Scientist: The starting design is a 94-residue minibinder against the molybdopterin synthase sulfur carrier subunit of a Gammaproteobacteria bacterium.

Target: MIKARFFAQLAEDAGCDTLELEFKAGVTARKLLDELEPRIAAPGIDTLRHDVVLLSINQVMAEWDAELSDGDEVGFLPPFSGG

Starting binder: SELRRRREEVIALIQYILKLLRPLRELFKGSPDARNADAWIEFFENLLRRVQGREEEEEEEEAALAKLARLAQKIADHIQDIYNEVERRRRRRQ

Here is the predicted structure of the unmutated complex.
Amino acid sequence: MIKARFFAQLAEDAGCDTLELEFKAGVTARKLLDELEPRIAAPGIDTLRHDVVLLSINQVMAEWDAELSDGDEVGFLPPFSGG
Amino acid sequence: SELRRRREEVIALIQYILKLLRPLRELFKGSPDARNADAWIEFFENLLRRVQGREEEEEEEEAALAKLARLAQKIADHIQDIYNEVERRRRRRQ
Repeated sequence: MIKARFFAQLAEDAGCDTLELEFKAGVTARKLLDELEPRIAAPGIDTLRHDVVLLSINQVMAEWDAELSDGDEVGFLPPFSGG
Repeated sequence: SELRRRREEVIALIQYILKLLRPLRELFKGSPDARNADAWIEFFENLLRRVQGREEEEEEEEAALAKLARLAQKIADHIQDIYNEVERRRRRRQ
């Protein structure tokens, strides 16, 4: 299983603060967006696809195309709109 | 010593990120960006504690620390860009 966590405004936009996803070999955070899309609110997925979101794997910042391991926690911190 | 230097580089970059984020949080007061800035600050404060608390014996981590430094630099550049954009908008508001 992969655990997705959405922080602060992003949790509100997604409509949840955590979600569990099936682990599949070769999966990345970028690929998880396809799995997330039908399961979170539209504003949340729009933010994840189009804004600068801080991505973490196990509470360490990570690249979107880094491969995930089974049991990983993927965190998404919200962008700044600029005030 | 190389591992120590890379760890110090990562620590310095996280500290710099926090140095930028705290004033940005104040500029965002009263908006959702303030709460979002708090989440980023907490994330980097926790990361800093973990990196500073680790032993220097992890030789496998040199490549991992180098990658982490590059990511931290990209994040710092992004936050600096936000700061610059906020300043640019303030000048244009009249």

How does it sit?

Colleague: Every structure and binding effect here is computed, not measured. Three binder helices meet the target. Binder Trp40, Phe43, Phe44 and Ile75 cover a hydrophobic patch formed by target Leu54, Met61 and Leu77. Binder Leu21, Phe28, Ala37 and Ile82 surround target Phe80, while binder Asp33 hydrogen-bonds to the tail beyond it.

Scientist: Take the binder mutant F28N+F44L+A72I. Phe28 touches target Phe80 and Gly82, Phe44 covers target Leu54 and Met61, and Ala72 grazes that methionine. Can this be regarded as beneficial?

Colleague: No, it is predicted to be very detrimental. Asn28 bonds to the target's tail backbone but leaves Phe80. Ile72 reaches target Met61, which Leu44 only brushes. Losing two aromatic rings probably outweighs the gains.

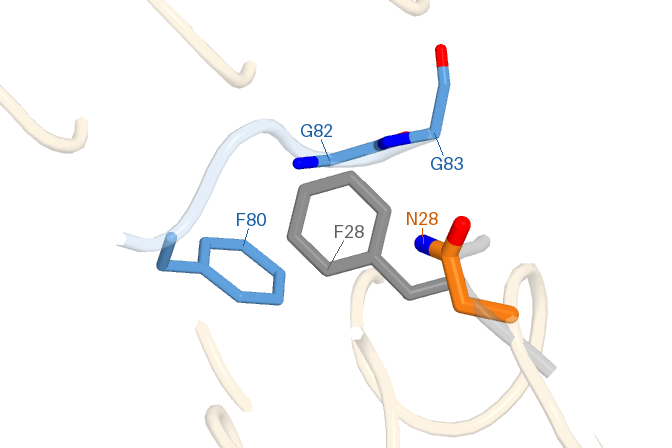
F28N is shown by target Phe80, Gly82 and Gly83, with the old side chain gray, the new orange and the target's residues blue. These views use one predicted model apiece and draw its polar contacts as dashes; the discussion ignores those that don't recur across predictions.

Scientist: Judge P32I+F43Y+R50Q. Pro32 grazes target Gln9, Phe43 lies across target Leu54, Ser56, Gln59, Val60 and Leu77, and Arg50 hydrogen-bonds to that glutamine. Does binding drop?

Colleague: Yes, predicted binding drops steeply, and no reliable pose emerges. Tyrosine's hydroxyl may be hard to bury, though its effect isn't isolated.

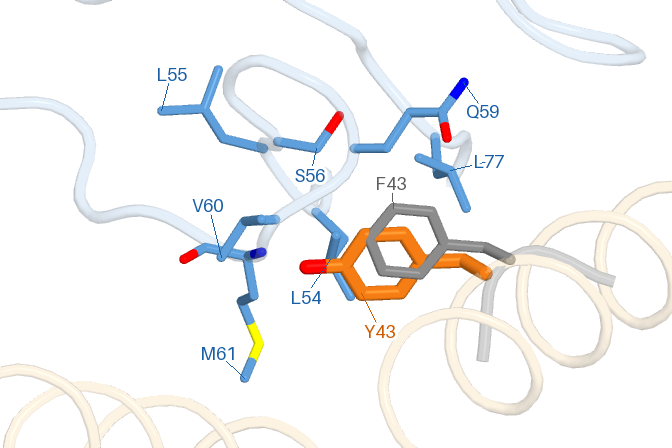
F43Y is shown by target Leu54, Ser56, Gln59 and Leu77.

Scientist: D33E+F43M changes that same ring and the aspartate bonding to target Ser81, Gly82 and Gly83. Upgrade or downgrade?

Colleague: A large predicted downgrade, with placement uncertain. Longer glutamate may overshoot the tail, and flexible methionine may replace a flat ring poorly.

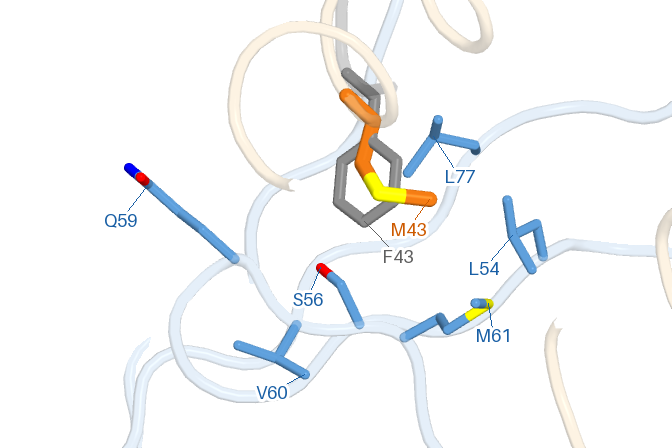
F43M is shown by target Leu54, Gln59 and Leu77.

Scientist: In W40Y+H78Y, the tryptophan being replaced covers target Leu54, Leu77 and Phe80 and bonds to target Pro78's backbone. The histidine touches target Val52. Is this beneficial?

Colleague: Yes, it is predicted to be, and it becomes the parent sequence. Tyr40 keeps those contacts and also packs against target Pro78. Binder Tyr78 retains target Val52, adding packing and a backbone hydrogen bond with target Phe80. A fuller grip on the tail seems likely, though either substitution could be responsible.

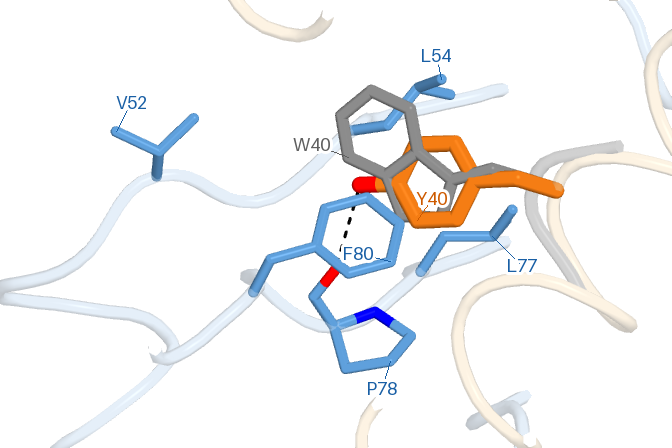
W40Y is shown by target Leu54, Leu77, Pro78 and Phe80.

Scientist: Judge A72L+I75L. Ala72 grazes target Met61, and Ile75 rests on target Leu54 and Met61. Does binding drop?

Colleague: Yes, modelled binding drops. Leu75 keeps both partners and Leu72 gains packing on the methionine, so the contacts don't explain it.

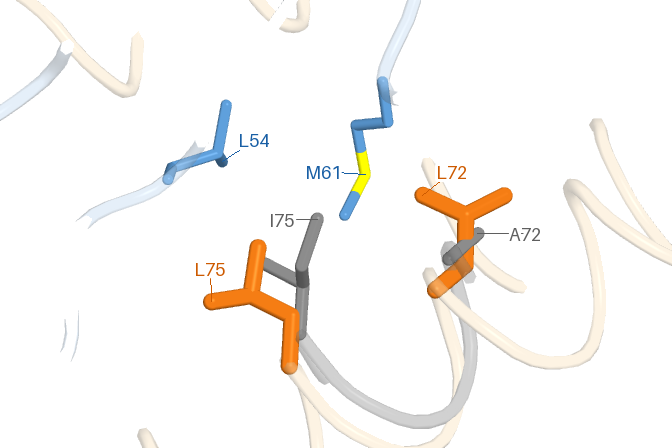
I75L and A72L are shown by target Leu54 and Met61.

Scientist: Y78F+I82V alters two residues touching target Phe80, including the tyrosine bonded to its backbone. Upgrade or downgrade?

Colleague: A predicted downgrade. Val82 still touches target Phe80, but Phe78 keeps only target Val52. The missing hydroxyl, and with it the hydrogen bond, is a plausible cause.

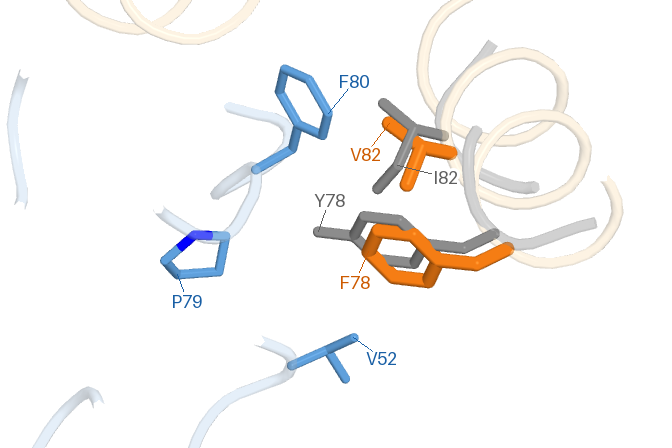
Y78F and I82V are shown by target Val52, Pro79 and Phe80.

Scientist: Consider R35A+N36T. Arg35 touches target Ala8 and forms a salt bridge with target Glu12. Asn36 bonds to target Gln9 and touches target Pro78 and Phe80. Is this beneficial?

Colleague: No, it is computed to be inconsequential, and the parent sequence stays. Thr36 keeps the packing, while Ala35 just brushes target Ala8. The lost salt bridge and hydrogen bond appear dispensable.

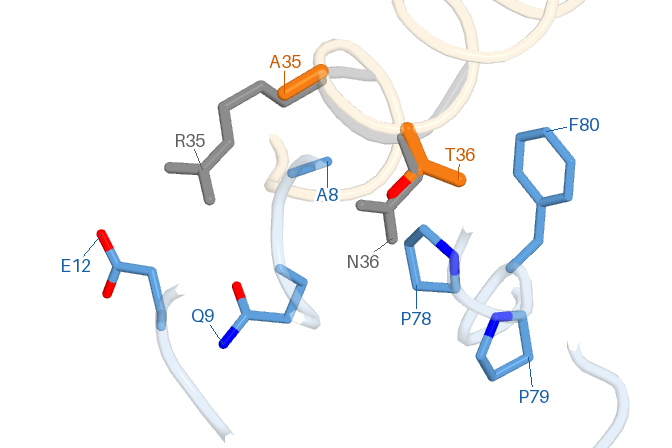
N36T and R35A are shown by target Ala8, Gln9, Glu12 and Pro78.

Scientist: Judge R35F+I82S, replacing that arginine and the isoleucine against target Phe80. Does binding drop?

Colleague: Yes, sharply in the prediction. Phe35 retains target Ala8, but Ser82 hardly reaches target Phe80, and binder Phe28 and Asp33 lose that ring too. Since removing the arginine can be tolerated, I suspect small, polar serine loosens the pocket, though Phe35 could contribute.

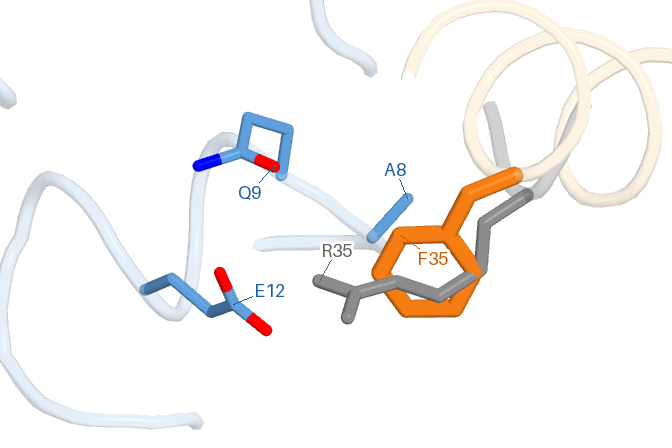
R35F is shown by target Ala8, Gln9 and Glu12.

Scientist: F28E+F43Y changes the rings on the target's tail and its Leu54 patch. Upgrade or downgrade?

Colleague: A severe predicted downgrade, without a dependable pose. Both add polarity at hydrophobic contacts, where shedding water is probably costly.

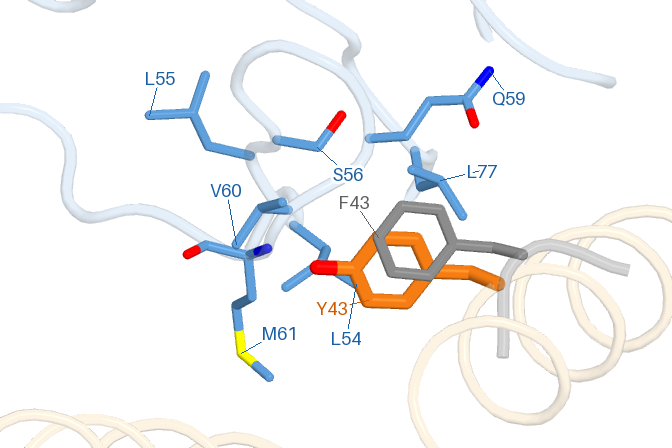
F43Y is shown by target Leu54, Val60, Met61 and Leu77.

Scientist: Take L71E+R89L. Leu71 lies on target Met61, Ala62 and Glu63, and Arg89 bonds to target Gly82's backbone. Can this count as beneficial?

Colleague: No, it is predicted to be detrimental. Glu71 keeps the methionine but sits near target Glu63, suggesting charge repulsion. Leu89 makes no lasting contact, which may also matter.

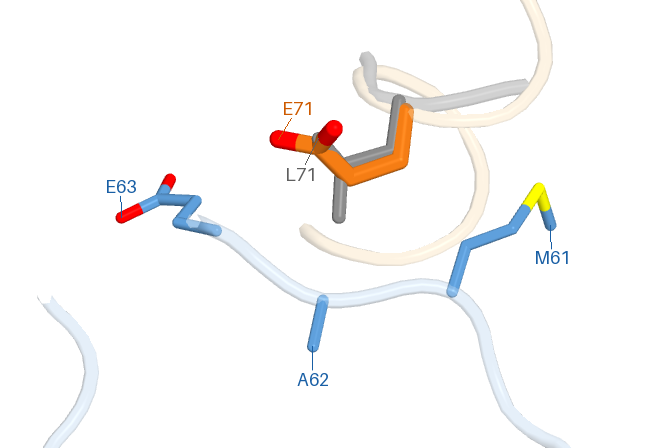
L71E is shown by target Met61, Ala62 and Glu63.

Scientist: Judge A39K+L71M+Y78F. Ala39 skims target Phe7, Ala8 and Leu77, Leu71 covers the target's Met61 loop, and Tyr78 bonds to target Phe80. Does binding drop?

Colleague: Yes, expected binding falls heavily, and the binder has no settled position. Lysine may crowd a tight spot while phenylalanine forfeits the hydrogen bond.

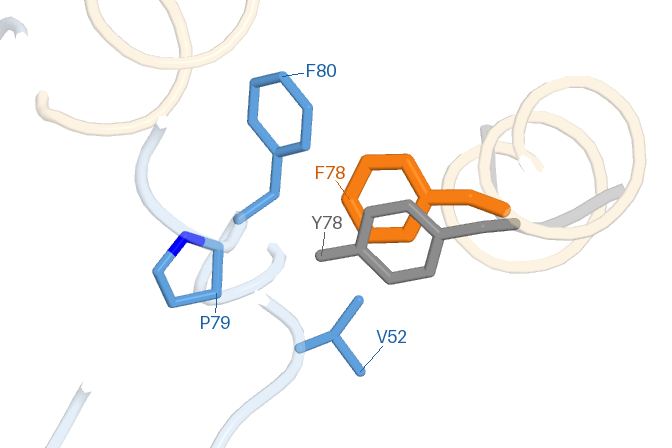
Y78F, overlaid on the parent's pose, is shown by target Val52, Pro79 and Phe80.

Scientist: A37E+Y40E replaces the alanine against target Phe80 and the tyrosine spanning target Leu54, Leu77, Pro78 and Phe80. Upgrade or downgrade?

Colleague: A major computed downgrade, with no trustworthy arrangement. Burying two negative charges against this greasy surface is probably too expensive.

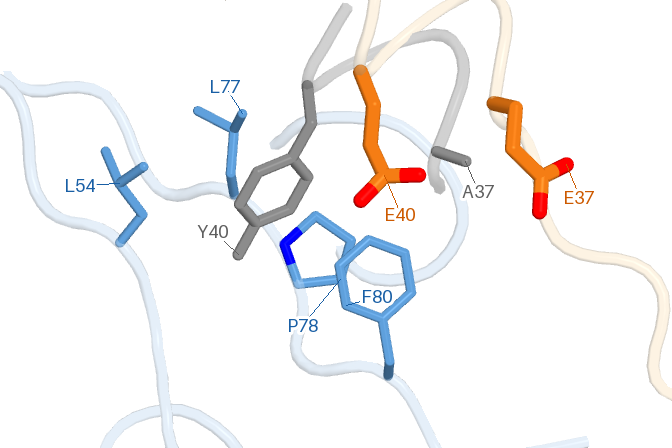
Y40E and A37E, overlaid on the parent's pose, are shown by target Leu54, Leu77, Pro78 and Phe80.

Scientist: L71M+A72L+Y78V changes two neighbors of target Met61 and the tyrosine on target Val52 and Phe80. Is it beneficial?

Colleague: No, it is predicted to be strongly detrimental. Met71 keeps its loop contacts and Leu72 meets target Met61, but Val78 has no stable partner. Valine is probably too short to stand in for tyrosine.

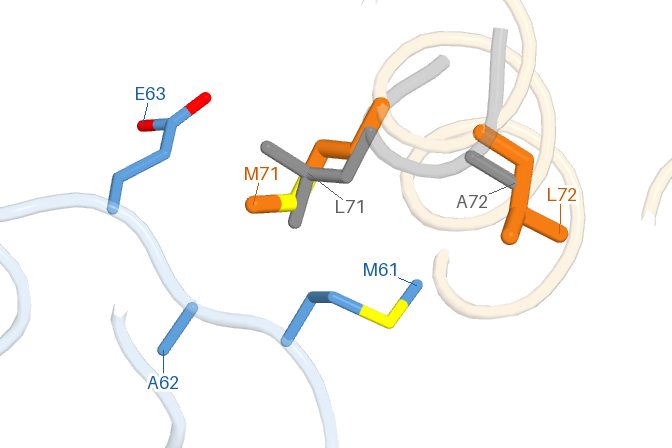
L71M and A72L are shown by target Met61, Ala62 and Glu63.

Scientist: Judge F28T+N36R+A37V, where all three original residues touch target Phe80. Does binding drop?

Colleague: Yes, modelled binding plunges, leaving no credible pose. Removing a ring on one side and adding bulk on another may deform the pocket.

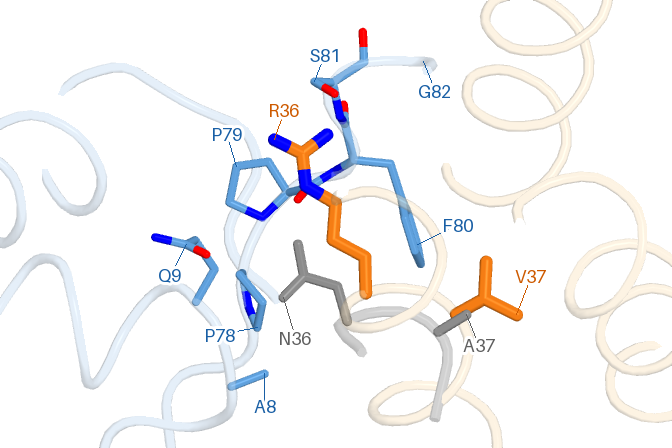
N36R and A37V, overlaid on the parent's pose, are shown by target Gln9, Pro78 and Phe80.

Scientist: L71W+I75L changes the leucine on target Met61, Ala62 and Glu63 and the isoleucine on target Leu54 and Met61. Upgrade or downgrade?

Colleague: A large predicted downgrade. Trp71 keeps the same partners, while Leu75 loses the methionine. Leucine retains that contact in A72L+I75L, so bulky tryptophan may be disturbing the fit.

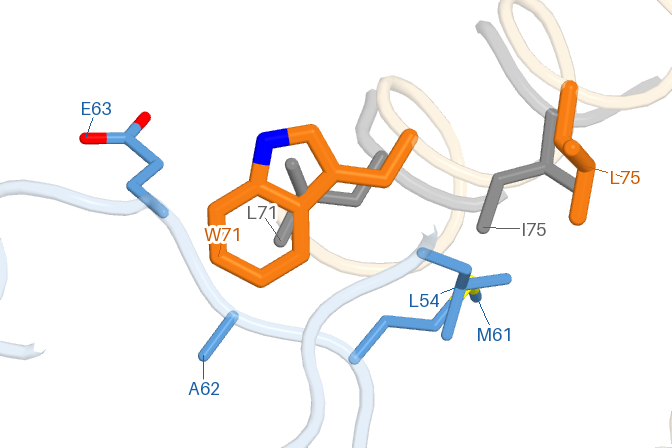
L71W and I75L are shown by target Leu54, Met61 and Glu63.

Scientist: Consider F28W+R50I+K67V. Phe28 touches target Phe80, Gly82 and Gly83, Arg50 bonds to target Gln59, and Lys67 has no persistent contact. Is this beneficial?

Colleague: Yes, predicted binding improves, and this becomes the parent sequence. Trp28 keeps only target Phe80, Ile50 meets target Val60, and Val67 meets target Glu63. Binder Asn46 now bonds to target Gln59, and binder Leu47 gains target Val60 as binder Phe43 loses it. Broader nonpolar packing along that loop may help, but no substitution earns the credit alone.

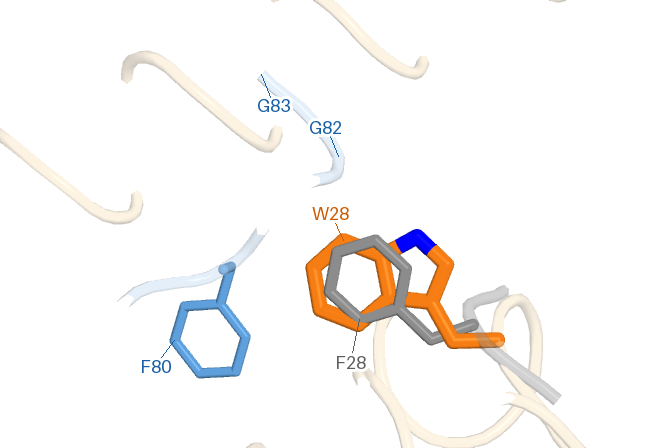
F28W is shown by target Phe80, Gly82 and Gly83.

Scientist: Judge E42D+I82V. Glu42 has no regular target partner, and Ile82 touches target Phe80. Does binding drop?

Colleague: No, predicted binding holds steady, and the parent sequence stays. Asp42 remains unengaged and Val82 only skims the ring. That tolerance suggests Y78F is the costlier half of Y78F+I82V, although the parents differ.

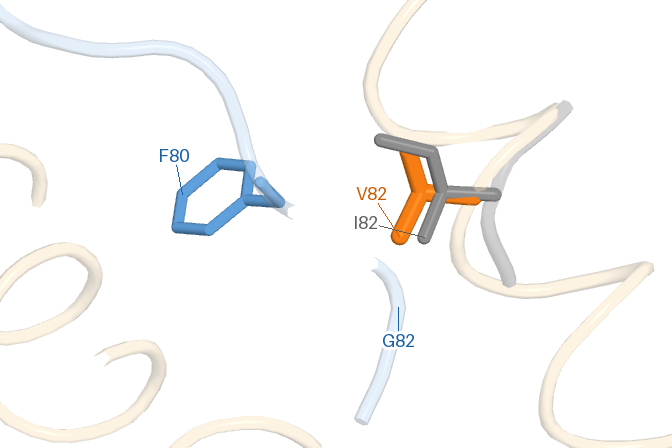
I82V is shown by target Phe80 and Gly82.

Scientist: Take D33Q+F43S+A72I. Asp33 bonds to target Ser81 and Gly82, Phe43 covers the target's Leu54 patch, and Ala72 grazes target Met61. Upgrade or downgrade?

Colleague: A steep predicted downgrade, with the pose unresolved. Serine probably leaves the patch uncovered, and glutamine may disrupt the bonds to the tail.

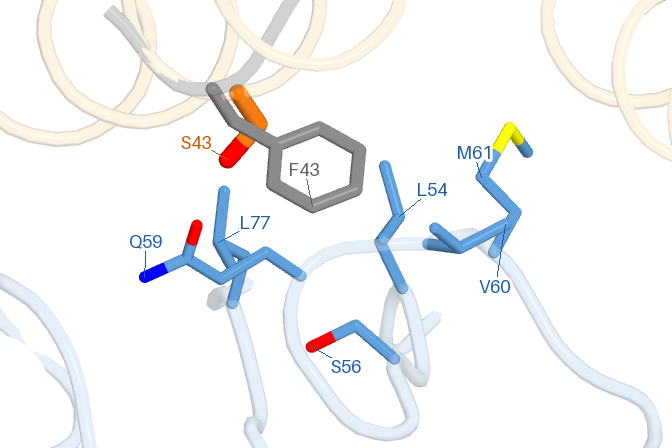
F43S, overlaid on the parent's pose, is shown by target Leu54, Ser56, Met61 and Leu77.

Scientist: Which design comes out best?

Colleague: The one carrying W40Y+H78Y and F28W+R50I+K67V. It is predicted to bind better than the start, with a confidently modelled interface.

Final binder: SELRRRREEVIALIQYILKLLRPLRELWKGSPDARNADAYIEFFENLLRIVQGREEEEEEEEAALAVLARLAQKIADYIQDIYNEVERRRRRRQ

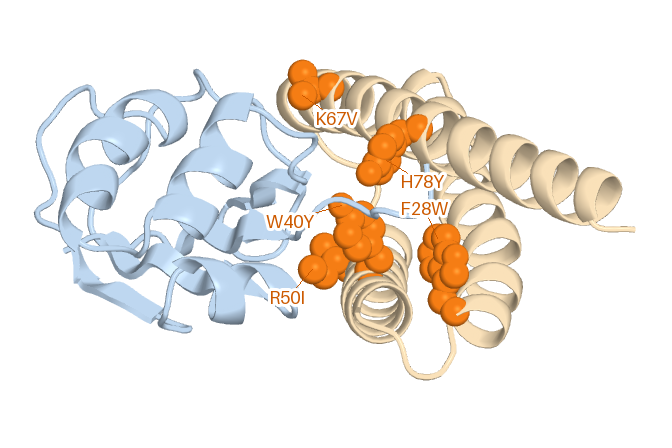
The final complex is shown with the target pale blue, the binder pale orange and side chains differing from the start as orange spheres.

Scientist: What does this target want from a binder?

Colleague: The predictions favor enclosing target Phe80 while hydrogen-bonding to the nearby backbone. On the binder, that means tyrosines at 40 and 78, an aromatic ring at 28, aspartate at 33, small alanine at 37, and isoleucine or valine at 82. Over the target's Leu54 patch and Met61 loop, they favor binder Phe43, Phe44, Leu71 and Ile75, extended by nonpolar residues at 50 and 67. The salt bridge from binder Arg35 looks optional.

These preferences are inferred from grouped substitutions. They argue against putting charge on the hydrophobic surfaces, placing an acid beside target Glu63, shrinking the central aromatics to small side chains, or adding bulk at binder positions 71 and 72.